Target, a putative bacterial nuclease with a PIN domain: MKLLLDQNLSRRLLPVLEEAFPGSRHVVQLGMEQASDIAIWEYAAANDFVIATRDRDFLERSVLLGHPPKILQIRLGNCGVQAVADLLLRHRVVLGEFGVDPDKAYLLLP

Starting nanobody, numbered sequentially rather than by an antibody scheme: QVQLVESGGGLVQAGGSLRLSCAASGRTFNIRIMGWFRQAPGKERESVAAISSDGIVLHYADSVKGRFTISRDNSKNTVYLQMNSLKPEDTAVYYCAAAARISRRYGLYEVYWGQGTQVTVSS

Co-folded model of the target and the binder:
């Protein structure tokens, strides 16, 4: 499972996540830091990314439109990069199962 | 607790236009997204277009881009689908759908569906 990190998550997560989620990218690396949510959605679907985000906009799209792409909603409040990394690594098995489940379009963490 | 009523379907010649309406009633303040789906005989239902409660267009199917326009009337909880340059392939039952937030804390949503309105495009 590879993640596409939205602008509201730090690209500093990528080195920490490299082993657990190989192939993960940040929208800045793709030149998409100013891209619309529609463009990010379409790119993720076409390239087999799971969108990771703090914002509810992708989740709400997923409720009506389904997957692809799958959506990972991060519900941590004011927290640093390490707290988000620890959350993701702690749930590595659940995220692996989510990534391959054809019946699940989104997942909320924690 | 949300009811959706579609209208505006019918029979039209290829190249023609129709405008579908979907009026939402009941607990509409929780609606986050509304959209149009369609199902042709023997096919799975597919998404056509979607718009947020704030009026931001979220989606068009590739097959309808440039021909269909989704819009909403903020004052009436009504969503429209303007269908131009209609093709026989657009023949389907069109369904309105709405996603409403049930619980912000738990991220729970429910999807409500209308009864459907038939669109038939003859050659």
């Amino acid at each position: 499972m590879k993640l596409l990190l939205d602008q509201n998550l730090s690209r500093r997560l990528l080195p920490v996540l490299e082993e657990a989620f190989p192939g993960s990218r940040h929208v800045v690396q793709l030149g998409m830091e100013q891209a619309s949510d529609i463009a990010i959605w379409e790119y993720a679907a076409a390239n087999d990314f799971v969108i990771a985000t703090r914002d509810r906009d992708f989740l709400e799209r997923s409720v009506l439109l389904g997957h692809p792409p799958k959506i990972l909603q991060i519900r941590l409040g004011n927290c640093g990069v390490q707290a988000v990394a620890d959350l993701l690594l702690r749930h590595r098995v659940v995220l692996g199962e989510f990534g391959v489940d054809p019946d699940k379009a989104y997942l909320l963490l924690p | 607790q949300v009811q959706l009523v579609e209208s505006g379907g019918g029979l039209v010649q290829a190249g023609g236009s129709l405008r579908l309406s979907c009026a939402a009633s009941g607990r509409t303040f929780n609606i986050r997204i509304m959209g149009w789906f369609r199902q042709a005989p023997g096919k799975e239902r597919e998404s056509v277009a979607a718009i947020s409660s704030d009026g931001i267009v979220l989606h068009y199917a590739d097959s309808v881009k440039g021909r269909f326009t989704i819009s909403r009337d903020n004052s009436k909880n009504t969503v429209y689908l303007q269908m131009n340059s209609l093709k026989p392939e657009d023949t389907a039952v069109y369904y309105c759908a709405a996603a409403a937030r049930i619980s912000r804390r738990y991220g729970l949503y429910e999807v409500y569906w209308g009864q459907g309105t038939q669109v038939t495009v003859s050659s």

The site is mostly helical. The target offers hydrophobic L59, V63, L64 and L65 among charged R56, E60 and R61, with I38 and E42 on another helix and R75 and L108 in a loop and a strand. The nanobody meets it with all three CDRs and with framework residues F37 and K65. Every structure and binding effect here is computed; nothing has been measured.

## Step 1: R32H, I33Y, L58M, Y109L

With these four mutations, predicted affinity falls sharply. In the starting nanobody, R32 forms a salt bridge with target E60, I33 lies against E60, R61 and L64, and L58 touches R61. Y109 covers target L59, E60 and V63 and hydrogen bonds to E60. The variant has no reliable pose, so its contacts are unknown. Losing both polar partners of E60 is a plausible cause, but no mutation can be singled out.

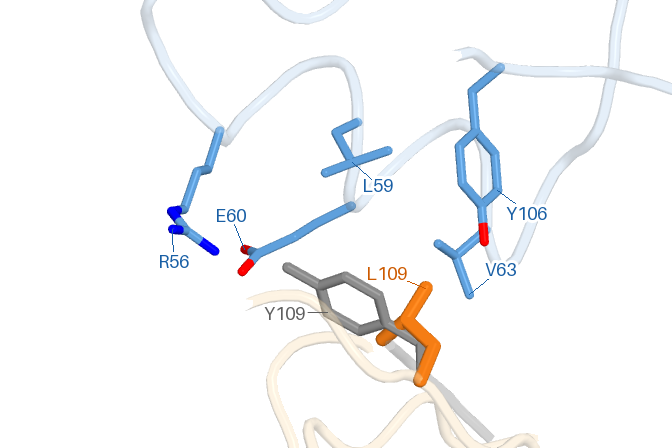
Y109L laid onto the earlier pose near target L59, E60 and V63, with the old side chain gray, the new one orange and target residues blue. The close-ups each come from a single predicted structure, whose polar contacts are dashed; the text counts only contacts that most of the models share.

## Step 2: G35R, G107A

This pair is predicted to be strongly deleterious, and the nanobody cannot be placed with confidence. Binder G35 only grazes target L64, while G107 sits loosely by target R56, R75 and L108. A long, charged arginine may fit poorly beside the leucine, though the alanine's share is unknown.

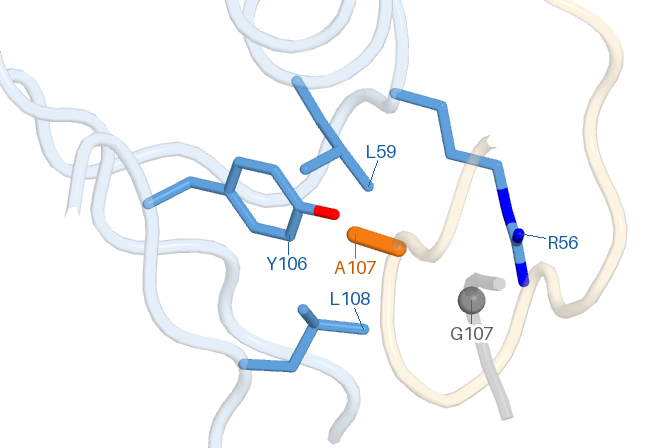
G107A superimposed on the earlier pose, near target R56, L59, Y106 and L108.

## Step 3: L58M, A97D

The variant is a far poorer predicted binder, with no trustworthy pose. Methionine keeps binder position 58 hydrophobic where leucine meets target R61. A97D brings a charge to a position that brushes target L64, and burying a carboxylate there could be costly.

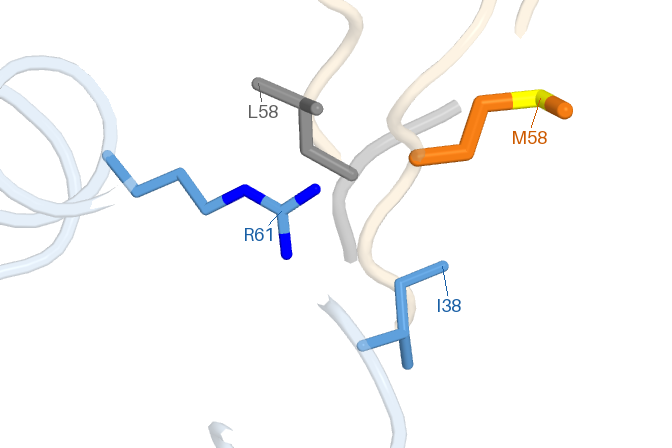
L58M laid onto the earlier pose, beside target I38 and R61.

## Step 4: R32S, A50M, A99T, Y106N

Computed binding goes down steeply, leaving the new contacts uncertain. Serine cannot keep binder R32's salt bridge to target E60. Larger side chains replace A50, near target L64 and L65, and A99, against V63, and may crowd that surface. Binder Y106 has only slight contact with target R75 and L108 to lose.

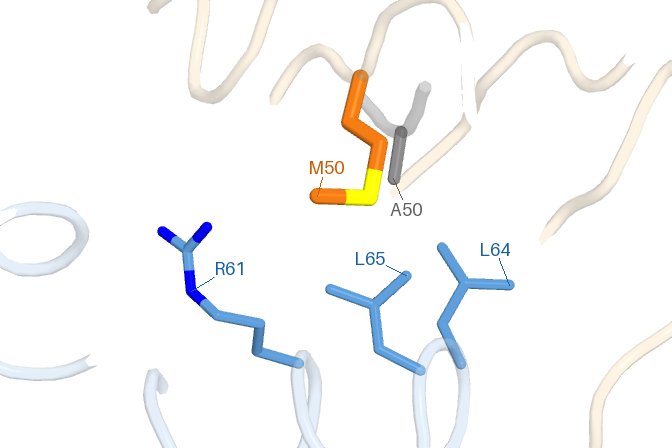
A50M with target R61, L64 and L65.

## Step 5: G35W, L58Y

Predicted binding is much weaker with these two aromatic residues, and no dependable pose emerges. Tryptophan replaces the binder glycine near target L64, and tyrosine the leucine against R61. Either ring may need more room than it finds.

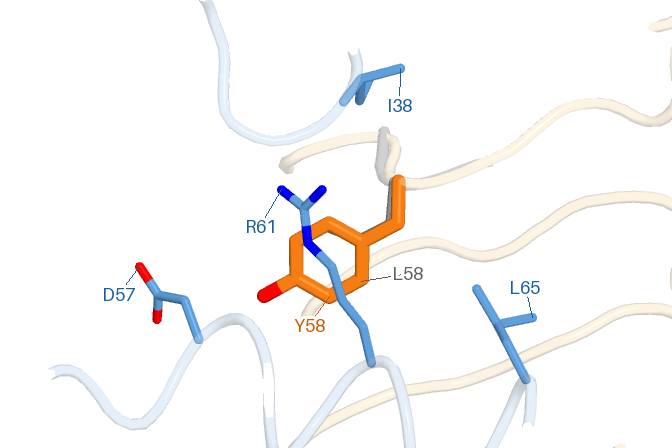
L58Y superimposed on the earlier pose, among target I38, D57, R61 and L65.

## Step 6: L58G

On its own, L58G is predicted to be beneficial, and it becomes the running best. The binder's leucine rests on target R61, whereas glycine only skims R61 and I38. Lighter contact does not itself explain a gain. Removing the side chain may relieve crowding or let CDR2 bend into a more suitable shape.

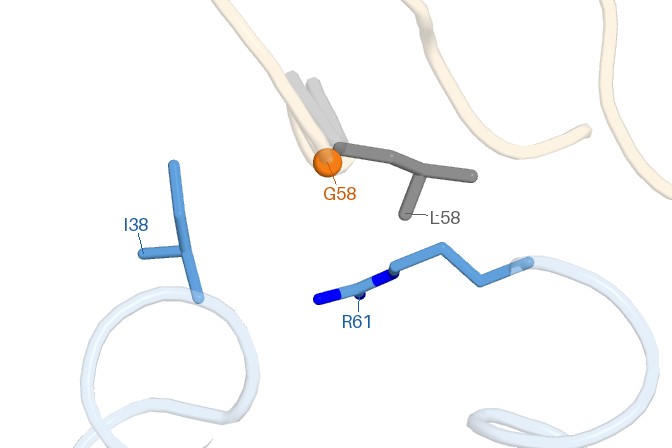
L58G beside target I38 and R61.

## Step 7: R32L, G35A, A50V, R104D

Against the new running best, predicted affinity falls a long way. R32L removes the salt bridge to target E60, while G35A and A50V add bulk near target L64 and L65. R104D reverses the charge of a binder residue that hydrogen bonds to the backbone at target R56. Opposite charges ought to attract there, but without a credible pose the four effects cannot be separated.

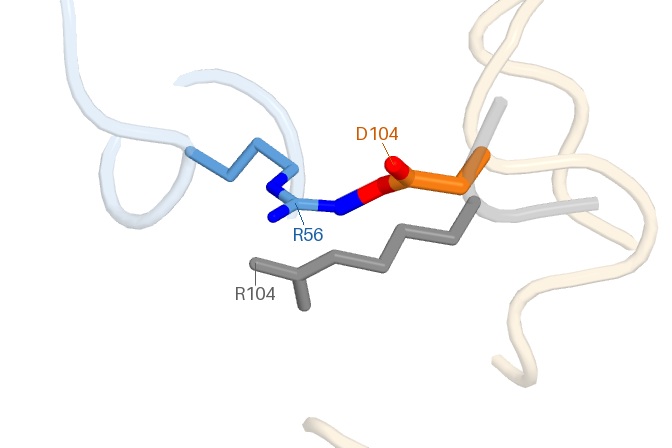
R104D next to target R56.

## Step 8: R32K, G58A, R105P, Y109R

These mutations make a much poorer predicted binder whose placement is unresolved. Lysine keeps the positive charge facing target E60 but shortens its reach. Binder G58 and R105 make only faint contacts, although alanine and proline restrict their backbones. Y109R removes the ring lying over target L59, E60 and V63.

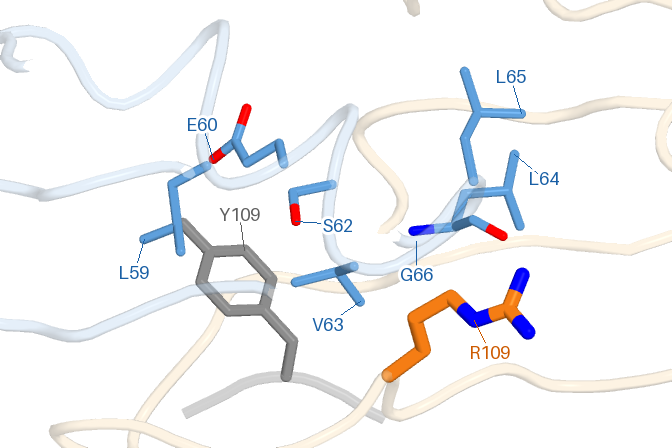
Y109R laid onto the earlier pose, near target L59, E60, V63 and L64.

## Step 9: Y109R

Alone, Y109R is predicted to be severely deleterious, again without a reliable pose. It could therefore account for the previous step by itself. Arginine might in principle pair with target E60, but the binder's tyrosine both hydrogen bonds to that glutamate and covers hydrophobic L59 and V63. A flexible, charged side chain probably cannot do both jobs.

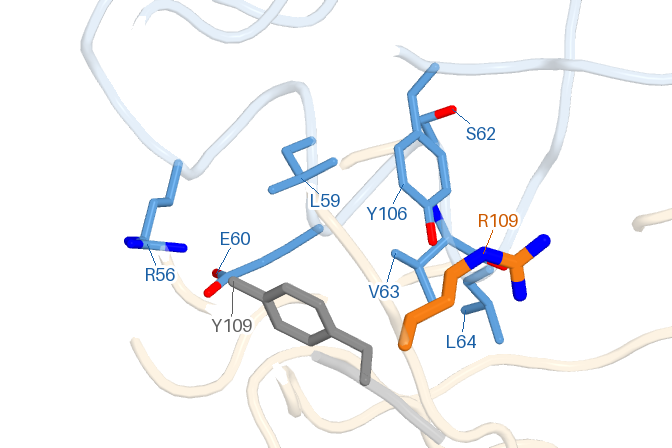
Y109R superimposed on the earlier pose, with target R56, L59, E60 and V63.

## Step 10: I56D, G107L

Computed binding goes up, and both mutations join the running best. Binder position 56 has no lasting target contact as either isoleucine or aspartate. At binder position 107, the glycine's marginal contacts give way to a leucine nestled against target R56, L59, R75 and L108, although binder R104 loses its backbone hydrogen bond to R56.

Leucine suits a hollow lined by other leucines and the nonpolar stems of arginines. Filling it is the likelier source of the gain, but neither mutation is tested alone.

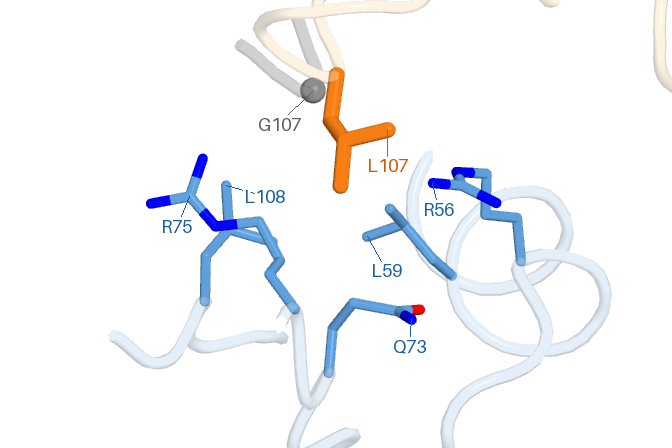
G107L among target R56, L59, Q73, R75 and L108.

## Step 11: R32T, V111W

Predicted binding is far weaker, and the variant's position on the target is uncertain. Threonine gives up binder R32's salt bridge with target E60. Binder V111 already sits against target V63, so tryptophan may overfill that space.

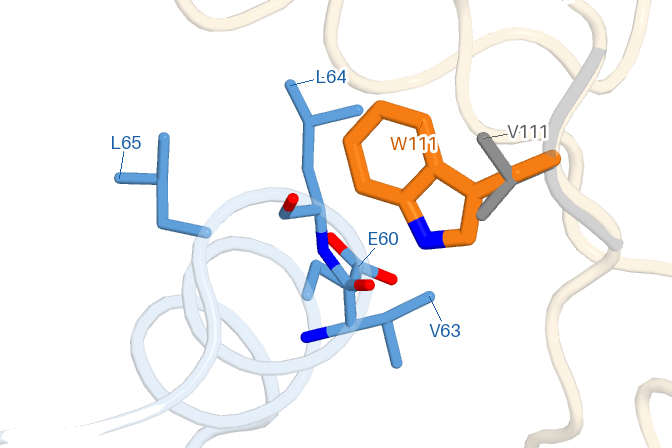
V111W laid onto the earlier pose, near target E60, V63, L64 and L65.

## Step 12: R32N

This single mutation makes predicted affinity fall sharply. The binder's asparagine still touches target E60, but a hydrogen bond replaces the salt bridge. Binder R101 also loses its salt bridge to E60, and R104 is no longer close to target R56. The arginine may therefore help position neighboring CDR3 as well as pairing with the glutamate.

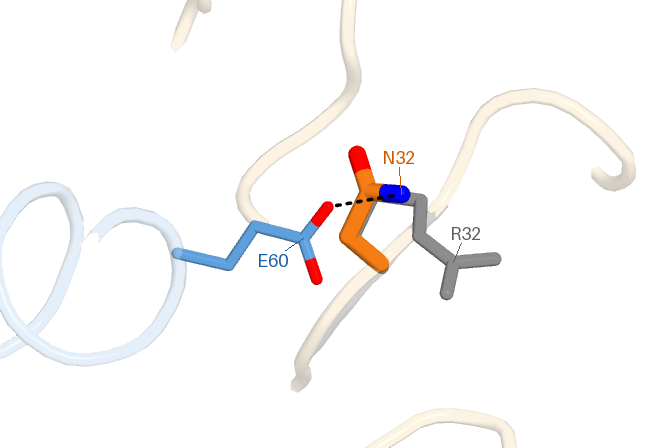
R32N facing target E60.

## Step 13: R32V, Y109F

The result is a poorer predicted binder. Valine still touches target E60, and phenylalanine still covers L59, E60 and V63, but the binder loses the salt bridge from position 32 and the hydrogen bond from position 109. Nonpolar contact apparently does not replace polar partners for the glutamate. The loss is smaller than with R32N alone, a difference the contacts do not fully explain.

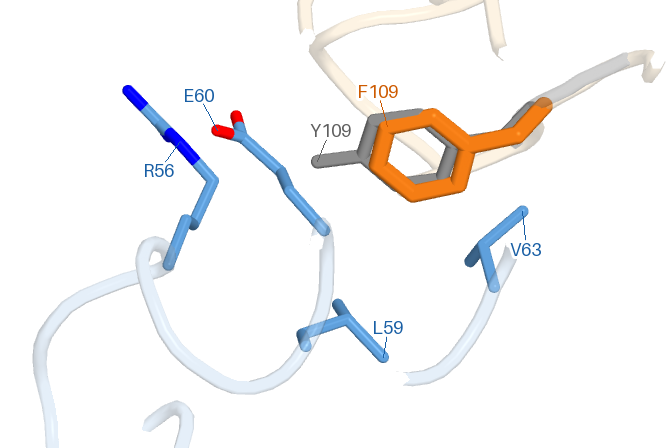
Y109F with target R56, L59, E60 and V63.

## Step 14: V57I, R101L, R104D, R105W

Predicted binding is stronger, and all four mutations enter the running best. Where binder V57 just grazes target I38 and R61, isoleucine settles against I38 and makes a backbone hydrogen bond with R61. R104D turns a like-charge encounter with target R56 into a salt bridge. L101 gives up the salt bridge to E60 and brushes R56, and W105 gains a light touch on target R75. Binder D56 now lies near target D37, a possible repulsion.

Removing three arginines plausibly suits CDR3 to the positive surface around target R56 and R75, though no mutation is isolated. R104D also appears in step 7, which shows how a combination can hide a potentially useful change.

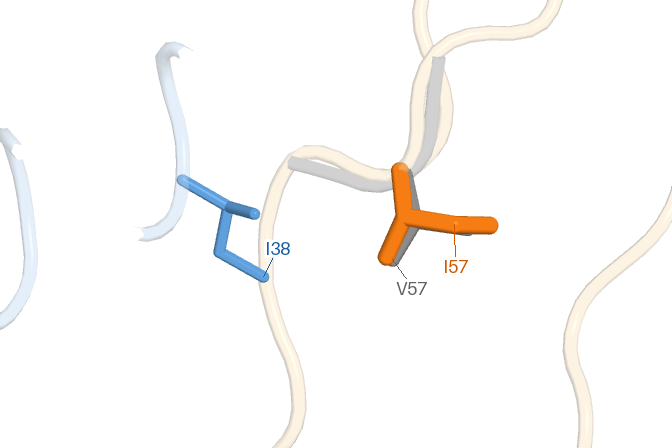
V57I beside target I38.

## Step 15: D56F, I57L, G58L, Y106R

Together these are predicted to be deleterious. F56 removes the like charge near target D37 but finds no stable contact. L57 loses the isoleucine's close fit to target I38 and its backbone hydrogen bond with R61, while the restored L58 takes over that bond and leans on R61. Binder R106, like the tyrosine, only skims target R75 and L108.

Elsewhere in the binder, A50 loses contact with target L65, L107 exchanges R56 for Q73, and I33 gains contact with E60. The spread of changes suggests a shifted fit, consistent with the preference for glycine in step 6.

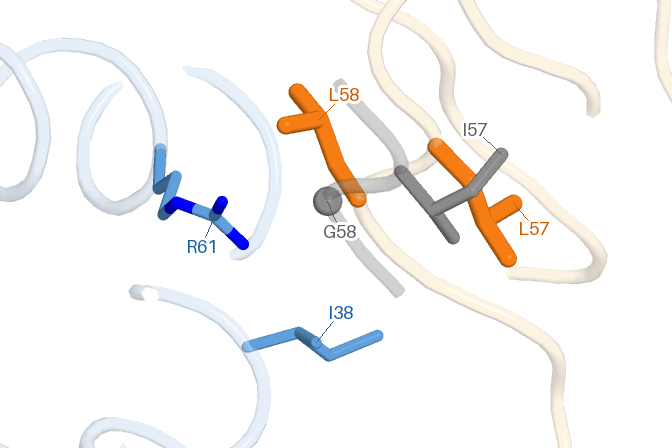
G58L and I57L near target I38 and R61.

## Step 16: G35W, D104T

Computed binding goes down heavily, and no convincing pose remains. Threonine cannot keep binder D104's salt bridge with target R56, and tryptophan again puts a large ring where glycine approaches target L64. Either could be responsible.

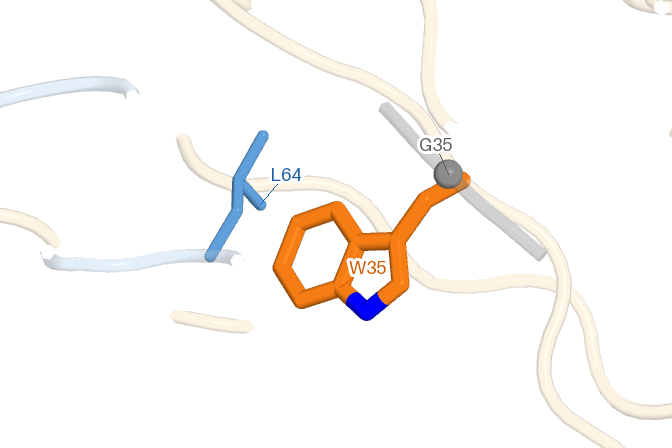
G35W next to target L64.

## What the predictions favor

The best design overall comes from step 14 and carries I56D, V57I, L58G, R101L, R104D, R105W and G107L. It is a far better predicted binder than the start, with a confidently modelled interface.

Final nanobody: QVQLVESGGGLVQAGGSLRLSCAASGRTFNIRIMGWFRQAPGKERESVAAISSDGDIGHYADSVKGRFTISRDNSKNTVYLQMNSLKPEDTAVYYCAAAALISDWYLLYEVYWGQGTQVTVSS

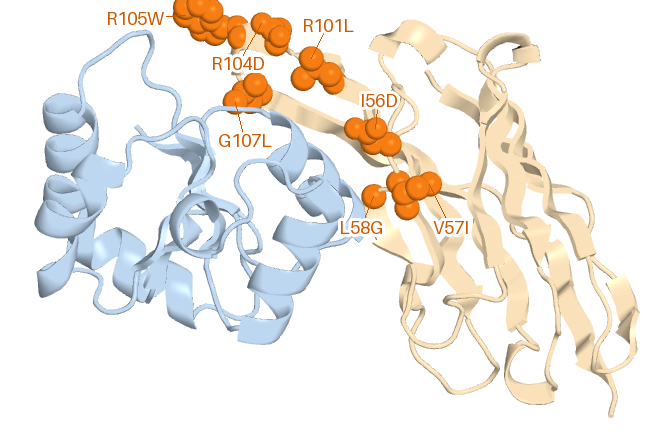
The final complex, with the target pale blue, the binder pale orange and the side chains that differ from the start as orange spheres.

The predictions favor keeping binder R32 and Y109 around target E60, the tyrosine supplying a hydrogen bond and a ring over L59 and V63. Both have support from single mutations, although in the final model R32 touches E60 without a salt bridge. Binder I33, F37, A50 and H59 cover target L64 and L65, and binder K65 pairs with target E42.

In CDR2, the predictions favor glycine at 58 and, with evidence only from combinations, isoleucine at 57 against target I38. In CDR3, again from combinations, they favor leucine at 107 in the hollow by target L59 and L108, aspartate at 104 opposite R56, and fewer arginines.

They argue against arginine at binder position 109 and against stripping target E60 of polar partners. Added bulk or charge at binder positions 35, 50, 97, 99 and 111, near target V63 to L65, also looks risky, though each was changed only alongside other mutations.